The binder covers a patch on the bacterial aspartate carbamoyltransferase regulatory chain where an exposed β-strand edge runs beside a helix. Hydrophobic side chains line the patch, with charged residues around its rim.

Target sequence: MKTYKVYAINDGTVIDHIPSTRALKVIEILGLENEGILTIGIGFSSQKMGKKDIVKIENKYLKKEETDKISLIAPGATINIIRNGKLKEKRKIELPEEYFNIVKCLNPNCITSKDDVPTRFKVVGISPLVLRCHYCERIVESGEIEII

Starting design, a 65-residue minibinder: QEKNALNVIRISKDEATPSDGKVYKNGIYFKVDGKEYALVYKDGKWKLTDDPKIVEEWKKKQEQQ

Predicted starting complex, target first:
């Protein structure tokens, strides 16, 4: 059991149980690099997963769109909401039933590629993650996922 | 323990501070489980890379500090 006192923050978000080596990808996809203070923990021991990464984001709380993006990279990660130095909420990131305007469709003939139509992808497979475009039904597998 | 202390990095603007308290500007070299990485600040963004050319560049810079 790791103590969070070394990484304590007064207000913000701690993303725990990130698969090892993926913390910096999380930072990149959320565009967090320009503002505030981040703490990155890499390669910690975890009873659940052997090795894990952690990201602490001072003075930021994540929107649904942001947690949906994280679910693509770090499924099963845990969101911890810290207020006034105390853990106020702890929840596991879950895969949404549908990714709205987050994933690019790979079919150049899709209406979302030709027009300004937001993409919609349904989750049709887990482990590995498999998505299907709502419009053209193109299958996108985990290695092909491109985030807008 | 020294290995574990170096795998925690605080980032603020163009500075990276591992747990030993040294402050590195624009980039930092580090290891995780024997694998070498560089975390580099460029164009207002931090990016992780394991490109051997870039990693070696930052490793050398860090050793000269």
């Amino acid at each position: 059991m790791k103590t969070y006192k070394v990484y304590a923050i007064n207000d913000g978000t701690v993303i725990d149980h990130i698969p090892s080596t993926r913390a910096l990808k999380v930072i990149e996809i959320l565009g967090l690099e320009n503002e505030g203070i981040l703490t990155i923990g890499i390669g910690f021991s975890s009873q659940k997963m052997g090795k894990k990464d952690i990201v602490k984001i001072e003075n930021k709380y994540l929107k649904k769109e942001e947690t949906d993006k994280i679910s693509l990279i770090a499924p099963g990660a845990t969101i911890n909401i810290i207020r006034n130095g105390k853990l106020k909420e702890k929840r596991k990131i879950e895969l949404p039933e549908e990714y709205f305007n987050i994933v690019k469709c790979l079919n150049p003939n899709c209406i979302t590629s030709k027009d300004d139509v937001p993409t919609r992808f349904k989750v049709v497979g887990i482990s590995p993650l498999v998505l299907r475009c709502h419009y053209c039904e193109r299958i996108v597998e985990s290695g092909e996922i491109e985030i807008i | 323990q020294e290995k574990n202390a170096l795998n925690v990095i605080r980032i603020s603007k163009d500075e990276a501070t591992p747990s030993d308290g040294k402050v590195y500007k624009n980039g930092i070299y580090f290891k995780v489980d024997g694998k070498e990485y560089a975390l580099v600040y460029k164009d207002g963004k931090w990016k992780l890379t394991d490109d051997p050319k870039i990693v070696e560049e930052w490793k050398k810079k860090q050793e000269q500090q």

All structures and outcomes here are computed predictions, and none has been tested at the bench.

Binder N7, I9 and I11 form backbone hydrogen bonds with target I42, I40 and L38, respectively, extending the target's sheet. Binder V8 lies against target Y7 and F44, binder F30 and V32 against target I42, and binder L48 against target L24 in the helix. Salt bridges join binder R10 to target E58 and binder D33 to target K51. Each round mutates the parent, meaning the best binder design so far.

## Round 1: I11V, L39R

The predicted interface for I11V with L39R is likely worse than the parent's. In the parent, I11 pairs with target L38 and L39 grazes target I40. The variant has no reliable placement, so its contacts are unknown. A charge beside hydrophobic target I40 could be costly, as could the shorter valine. The parent stays.

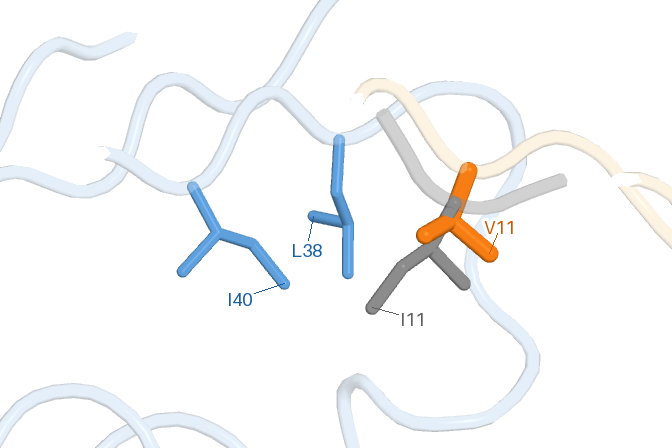
I11V near target L38 and I40, with the old side chain gray, the new one orange and target residues blue. Each close-up shows one of several predicted models, with close polar atoms joined by dashes; some don't hold up in repeat predictions, and the text doesn't count them.

## Round 2: V32I, L48F

When you put V32I and L48F into the binder, predicted affinity holds. Binder I32 still meets target I42 and F48 still meets target L24, although binder V8 loses target Y7. The larger hydrophobic side chains seem to do the same jobs as the old ones, and neither is kept.

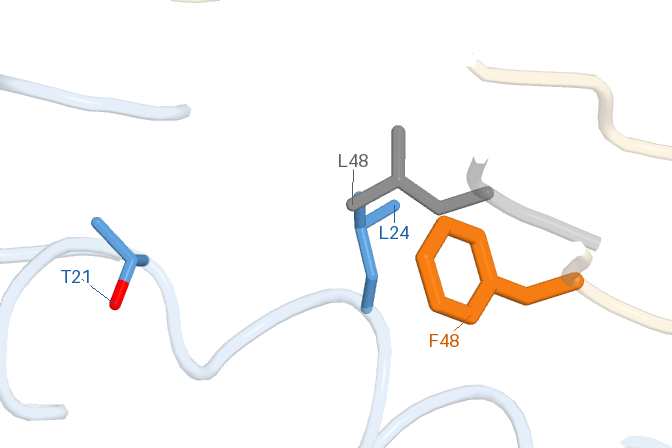
L48F near target T21 and L24.

## Round 3: K3S, A5K, I11L

Entry for the K3S, A5K, I11L variant. Predicted verdict: an equivalent binder. Binder loop positions 3 and 5 make no lasting target contact before or after. L11 retains the backbone bond to target L38 and adds packing against target I40, with no evident net benefit. The parent is unchanged.

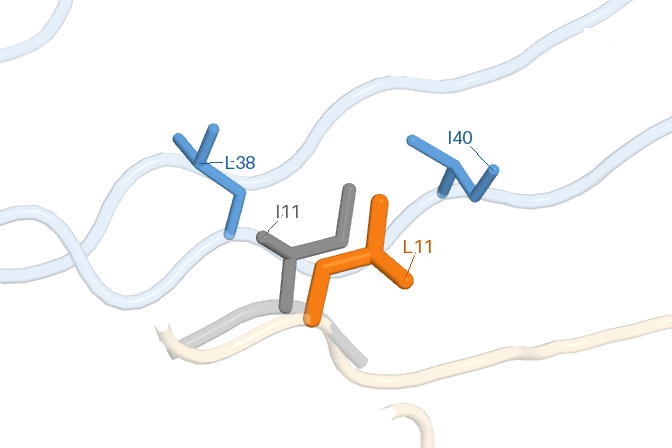
I11L beside target L38 and I40.

## Round 4: R10F, V32M, L39G

With R10F, V32M and L39G, the modelled interface is likely poorer than the parent's, and no dependable pose emerges. Parent R10 rests on target I37 and pairs with target E58, V32 meets target I42, and L39 brushes target I40. Phenylalanine cannot form the salt bridge and glycine may loosen its strand, but the effects cannot be separated. All three are dropped.

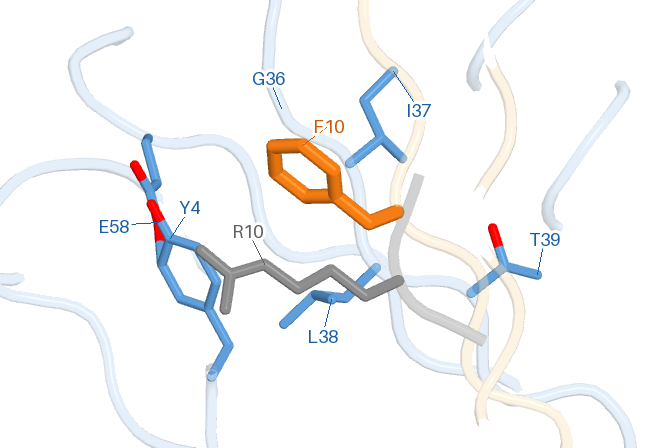
R10F among target residues including I37, T39 and E58.

## Round 5: K25E, E36P

Putting K25E and E36P into the binder raises predicted affinity. Neither binder position, 25 in a loop or 36 in the fourth strand, holds a target contact before or after, so the effect is probably indirect. Binder K45 gains a salt bridge to target E28, V32 moves from target I42 to G43, and binder L48 moves from target L24 to I42. Both mutations are carried forward.

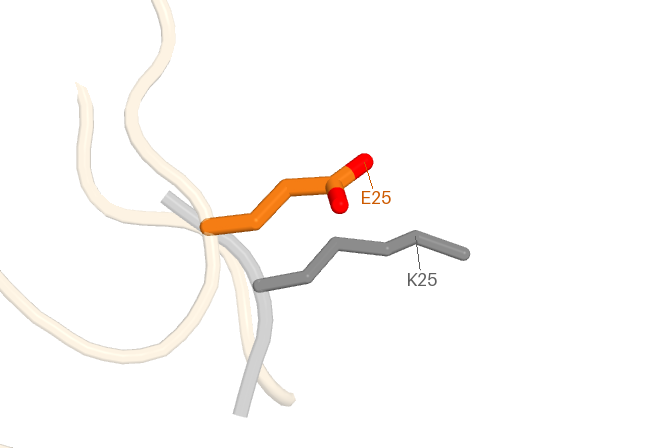
K25E, with no target residue near enough to draw.

## Round 6: I11L, L39Y

Entry for I11L with L39Y. Predicted verdict: a greatly improved binder, and the new parent. L11 keeps the backbone bond to target L38 and now packs against that residue too. In the fourth strand, Y39 retains leucine's contacts with target L24 and I40 and also reaches target E33.

The binder repositions, bringing its S12, F30 and V32 against target I37, L24 and T21, respectively. It gives up the contact with target G43 and the salt bridges to target K51 and E28. Tyrosine's ring and polar tip plausibly suit this boundary between hydrophobic and charged surface. The level result with I11L in round 3 points toward Y39, though neither mutation is tested alone.

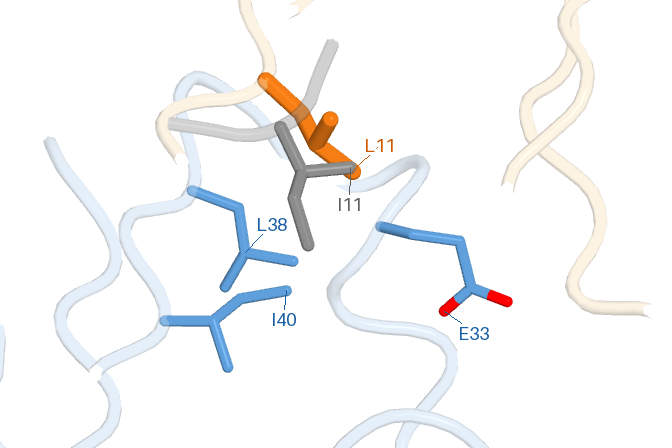
I11L near target E33, L38 and I40.

## Round 7: V8I, S12E, D14G

The computed interface for V8I, S12E and D14G is likely better than the parent's. Binder I8 adds target V6 to valine's contacts with target Y7 and F44. E12 lies against target I37 as serine does, and binder loop position 14 remains without a steady partner. Isoleucine may fill the hydrophobic patch more fully, but the pose also moves and the credit is shared. All three enter the parent.

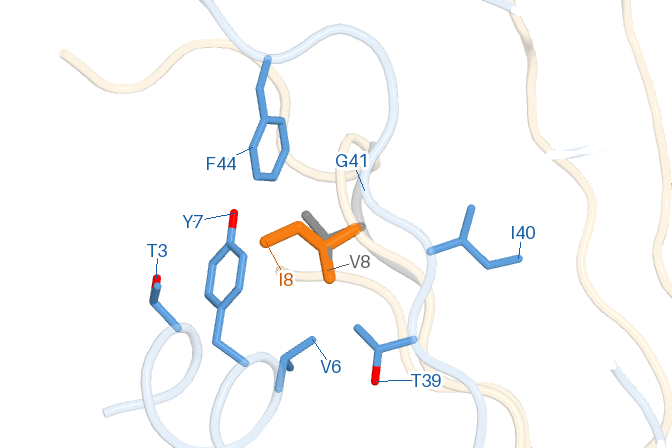
V8I among target residues including V6, Y7 and F44.

## Round 8: D33E, K45R

With D33E and K45R in the binder, expected affinity stays level. Binder E33 keeps its loop against target T21 and, being longer than aspartate, can reach target K51 for a salt bridge. R45 touches target N34 as lysine does, while binder V32 loses a contact with target L24. The added bridge brings no net gain in this pairing, and the parent stays.

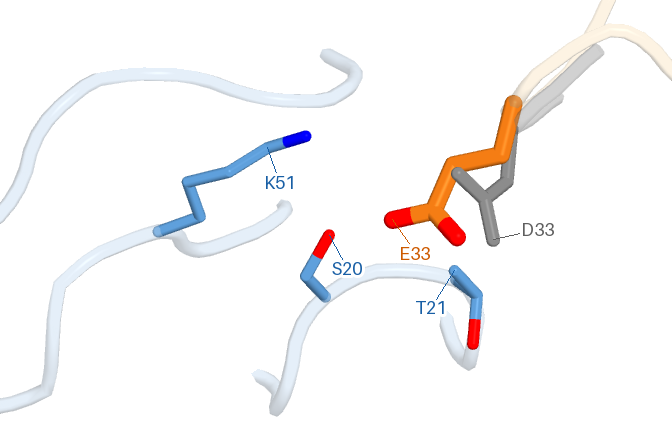
D33E near target S20, T21 and K51.

## Round 9: L6Y, D33E

Entry for L6Y with D33E. Predicted verdict: an improved binder. Binder E33 again keeps target T21 and gains the bridge to target K51. Y6 just brushes target I42, whereas leucine in that loop has no steady contact. Binder F30 loses target I42, and binder V32 loses target L24. Comparison with round 8 suggests that Y6 helps or R45 hinders, but the contacts do not explain the difference. L6Y and D33E are both kept.

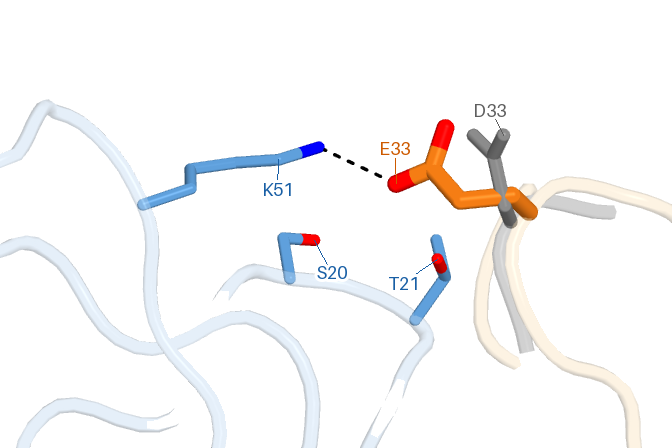
D33E with target S20, T21 and K51 alongside.

## Round 10: I9T, S19A

The predicted interface for I9T with S19A is likely far worse than the parent's. T9 preserves the backbone bond to target I40, while binder loop residue 19 trades a faint touch on target Y4 for faint touches on target T3 and Y7. As the pose changes, binder F30 regains target I42 and binder Y39 loses target E33. Threonine may be too polar for this hydrophobic stretch. Neither mutation is kept.

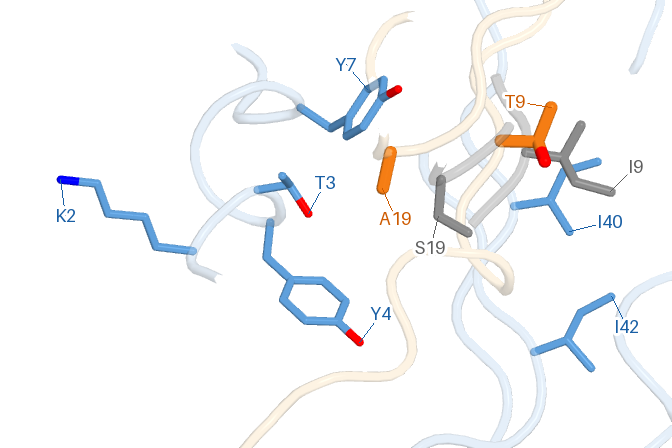
I9T and S19A with target residues including Y4, Y7, I40 and I42.

## Round 11: I9T, L48M

When you introduce I9T and L48M, predicted affinity falls sharply. The backbone bond from T9 to target I40 again survives. M48, in the fifth strand, loses leucine's contact with target L24, while binder L11 picks up target I40. Two large losses sharing I9T suggest that position 9 needs a hydrophobic side chain, although its contacts do not show why. The parent stands.

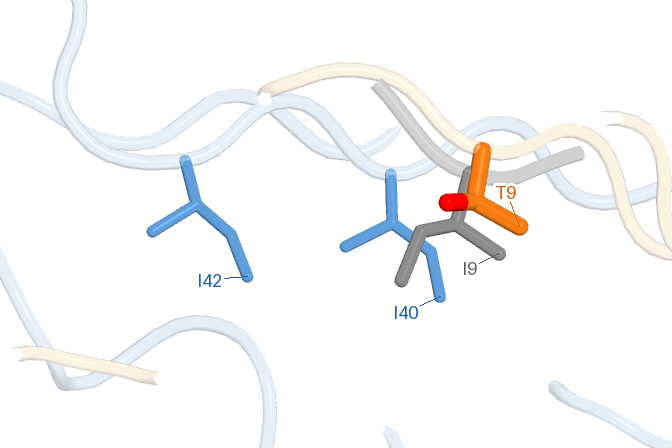
I9T beside target I40 and I42.

## Round 12: I8Y, V32L

Entry for I8Y with V32L. Predicted verdict: an impaired binder, which is set aside. Y8 lies on target T39 instead of target V6 and F44. L32 keeps target T21 but swaps target I42 for L24, and binder N7 loses its side-chain hydrogen bond to the backbone of target I42. The ring may be too bulky for isoleucine's niche, though V32L could also contribute.

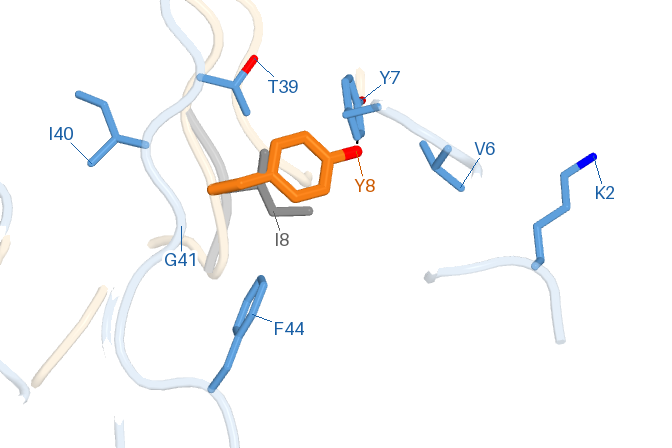
I8Y among target residues including V6, T39 and F44.

## Round 13: I8V, E12Y

For I8V with E12Y, the modelled interface is likely much poorer than the parent's. V8 retains target F44 but no longer reaches target V6. Y12 rests on target I37 as glutamate does, while nearby binder R10 loses its salt bridge to target E58. Reduced packing and the lost charge pair may both matter. The parent is retained.

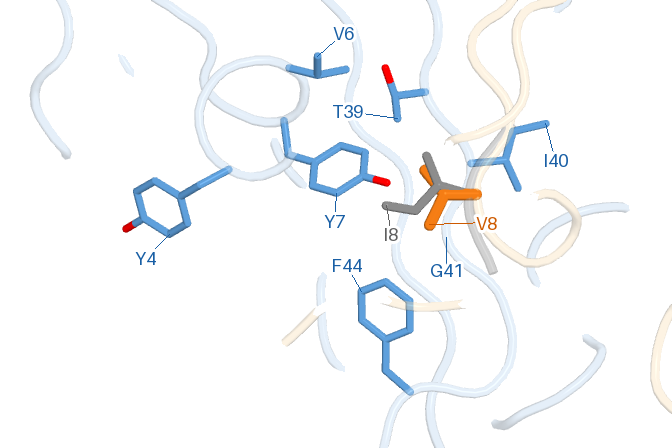
I8V near target residues including V6, Y7 and F44.

## Round 14: L11Y, V32A

Adding L11Y and V32A lowers predicted affinity steeply, and the variant cannot be placed with confidence. Parent L11 both bonds to and packs against target L38, while V32 touches target T21 and I42. Tyrosine may crowd the paired strands, and alanine may leave a gap. Both are discarded.

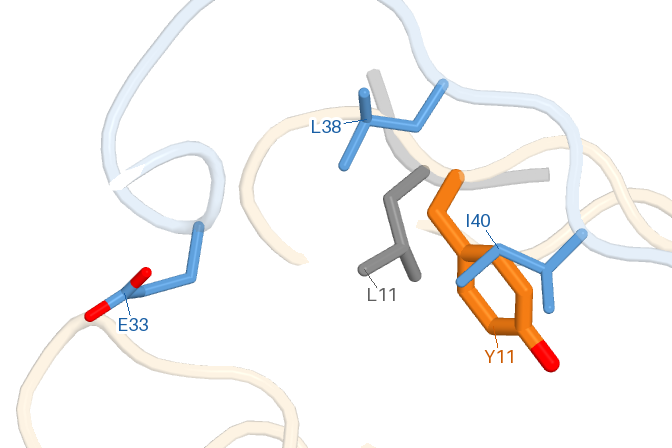
L11Y near target E33, L38 and I40.

## Round 15: E12M, F30W

Entry for E12M with F30W. Predicted verdict: a severely impaired binder. M12 keeps the contact with target I37, and W30, in the third strand, adds target I40 and I42 to phenylalanine's contact with target L24. Binder I8 gains target Y7, and binder V32 trades target T21 for L24. However, binder E33 loses its bridge to target K51, and binder Y39 loses target L24. Tryptophan may win its contacts by displacing its neighbours, though removing the charge at position 12 could matter too. The parent stays.

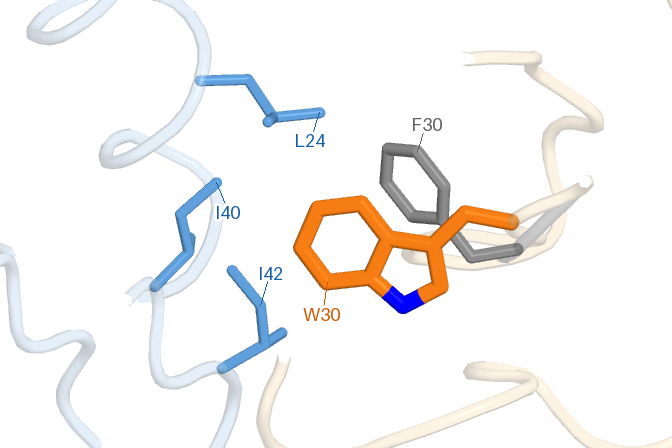
F30W beside target L24, I40 and I42.

## Round 16: L11E, E33T

The computed interface for L11E with E33T is likely far worse than the parent's, with no trustworthy pose. Glutamate puts a charge where leucine packs against target L38. Threonine replaces a loop residue that touches target T21 and pairs with target K51, and it cannot supply that salt bridge. Either change could be harmful, and neither is kept.

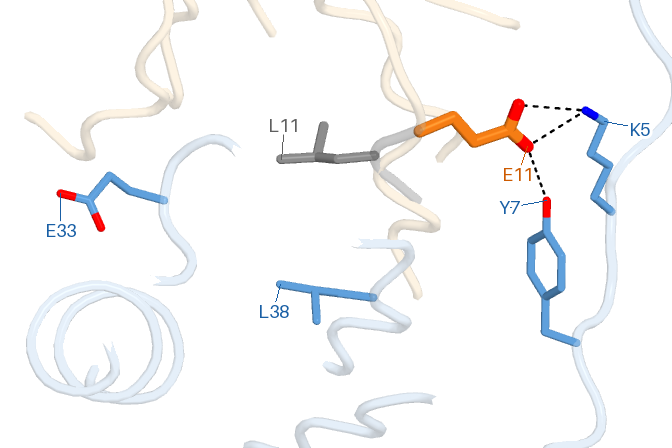
L11E near target K5, Y7, E33 and L38.

## The resulting design

The best design is the round 9 variant, predicted to be far better than the start and modelled with a confident interface. It carries L6Y, V8I, I11L, S12E, D14G, K25E, D33E, E36P and L39Y.

Final sequence: QEKNAYNIIRLEKGEATPSDGKVYENGIYFKVEGKPYAYVYKDGKWKLTDDPKIVEEWKKKQEQQ

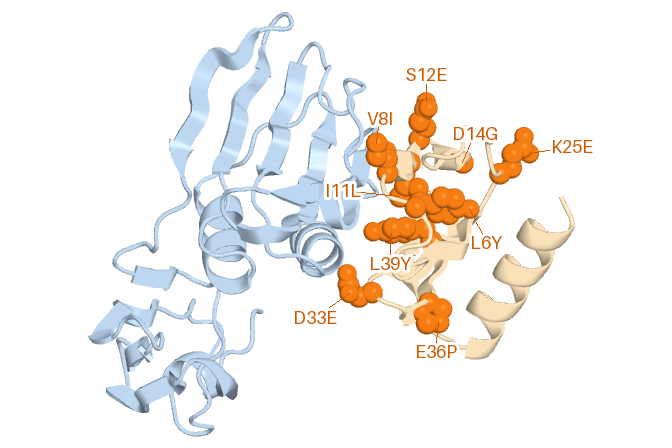
The whole final complex, with the target pale blue, the binder pale orange and side chains that differ from the start as orange spheres.

## What this target wants

The predictions favor a binder strand paired with target L38, I40 and I42 through the backbones of binder residues 11, 9 and 7. Along it they favor aliphatic side chains: isoleucine at 8 against target V6 and F44, isoleucine at 9, and leucine at 11 against target L38. Binder N7 adds a side-chain hydrogen bond to target I42. Binder R10 and E12 cover target I37, and R10 pairs with target E58 despite the like charge of target K56 nearby.

Toward the helix, the favored design gathers its F30, Y37, Y39 and L48 around target L24, with Y39 also spanning target I40 and E33. A compact valine at binder position 32 meets target T21 and I42. At the rim, glutamate at binder position 33 reaches target K51, and binder K45 and W46 engage the target loop at E33 and N34.

Because the mutations come in groups, the cautions are inferences. The predictions disfavor variants with threonine at binder position 9, tyrosine at 8, valine, tyrosine or glutamate at 11, tryptophan at 30, or arginine or glycine at 39, as well as those that lose the R10 salt bridge. They favor side chains that fill the hydrophobic surface while leaving the strand pairing and neighbouring packing intact.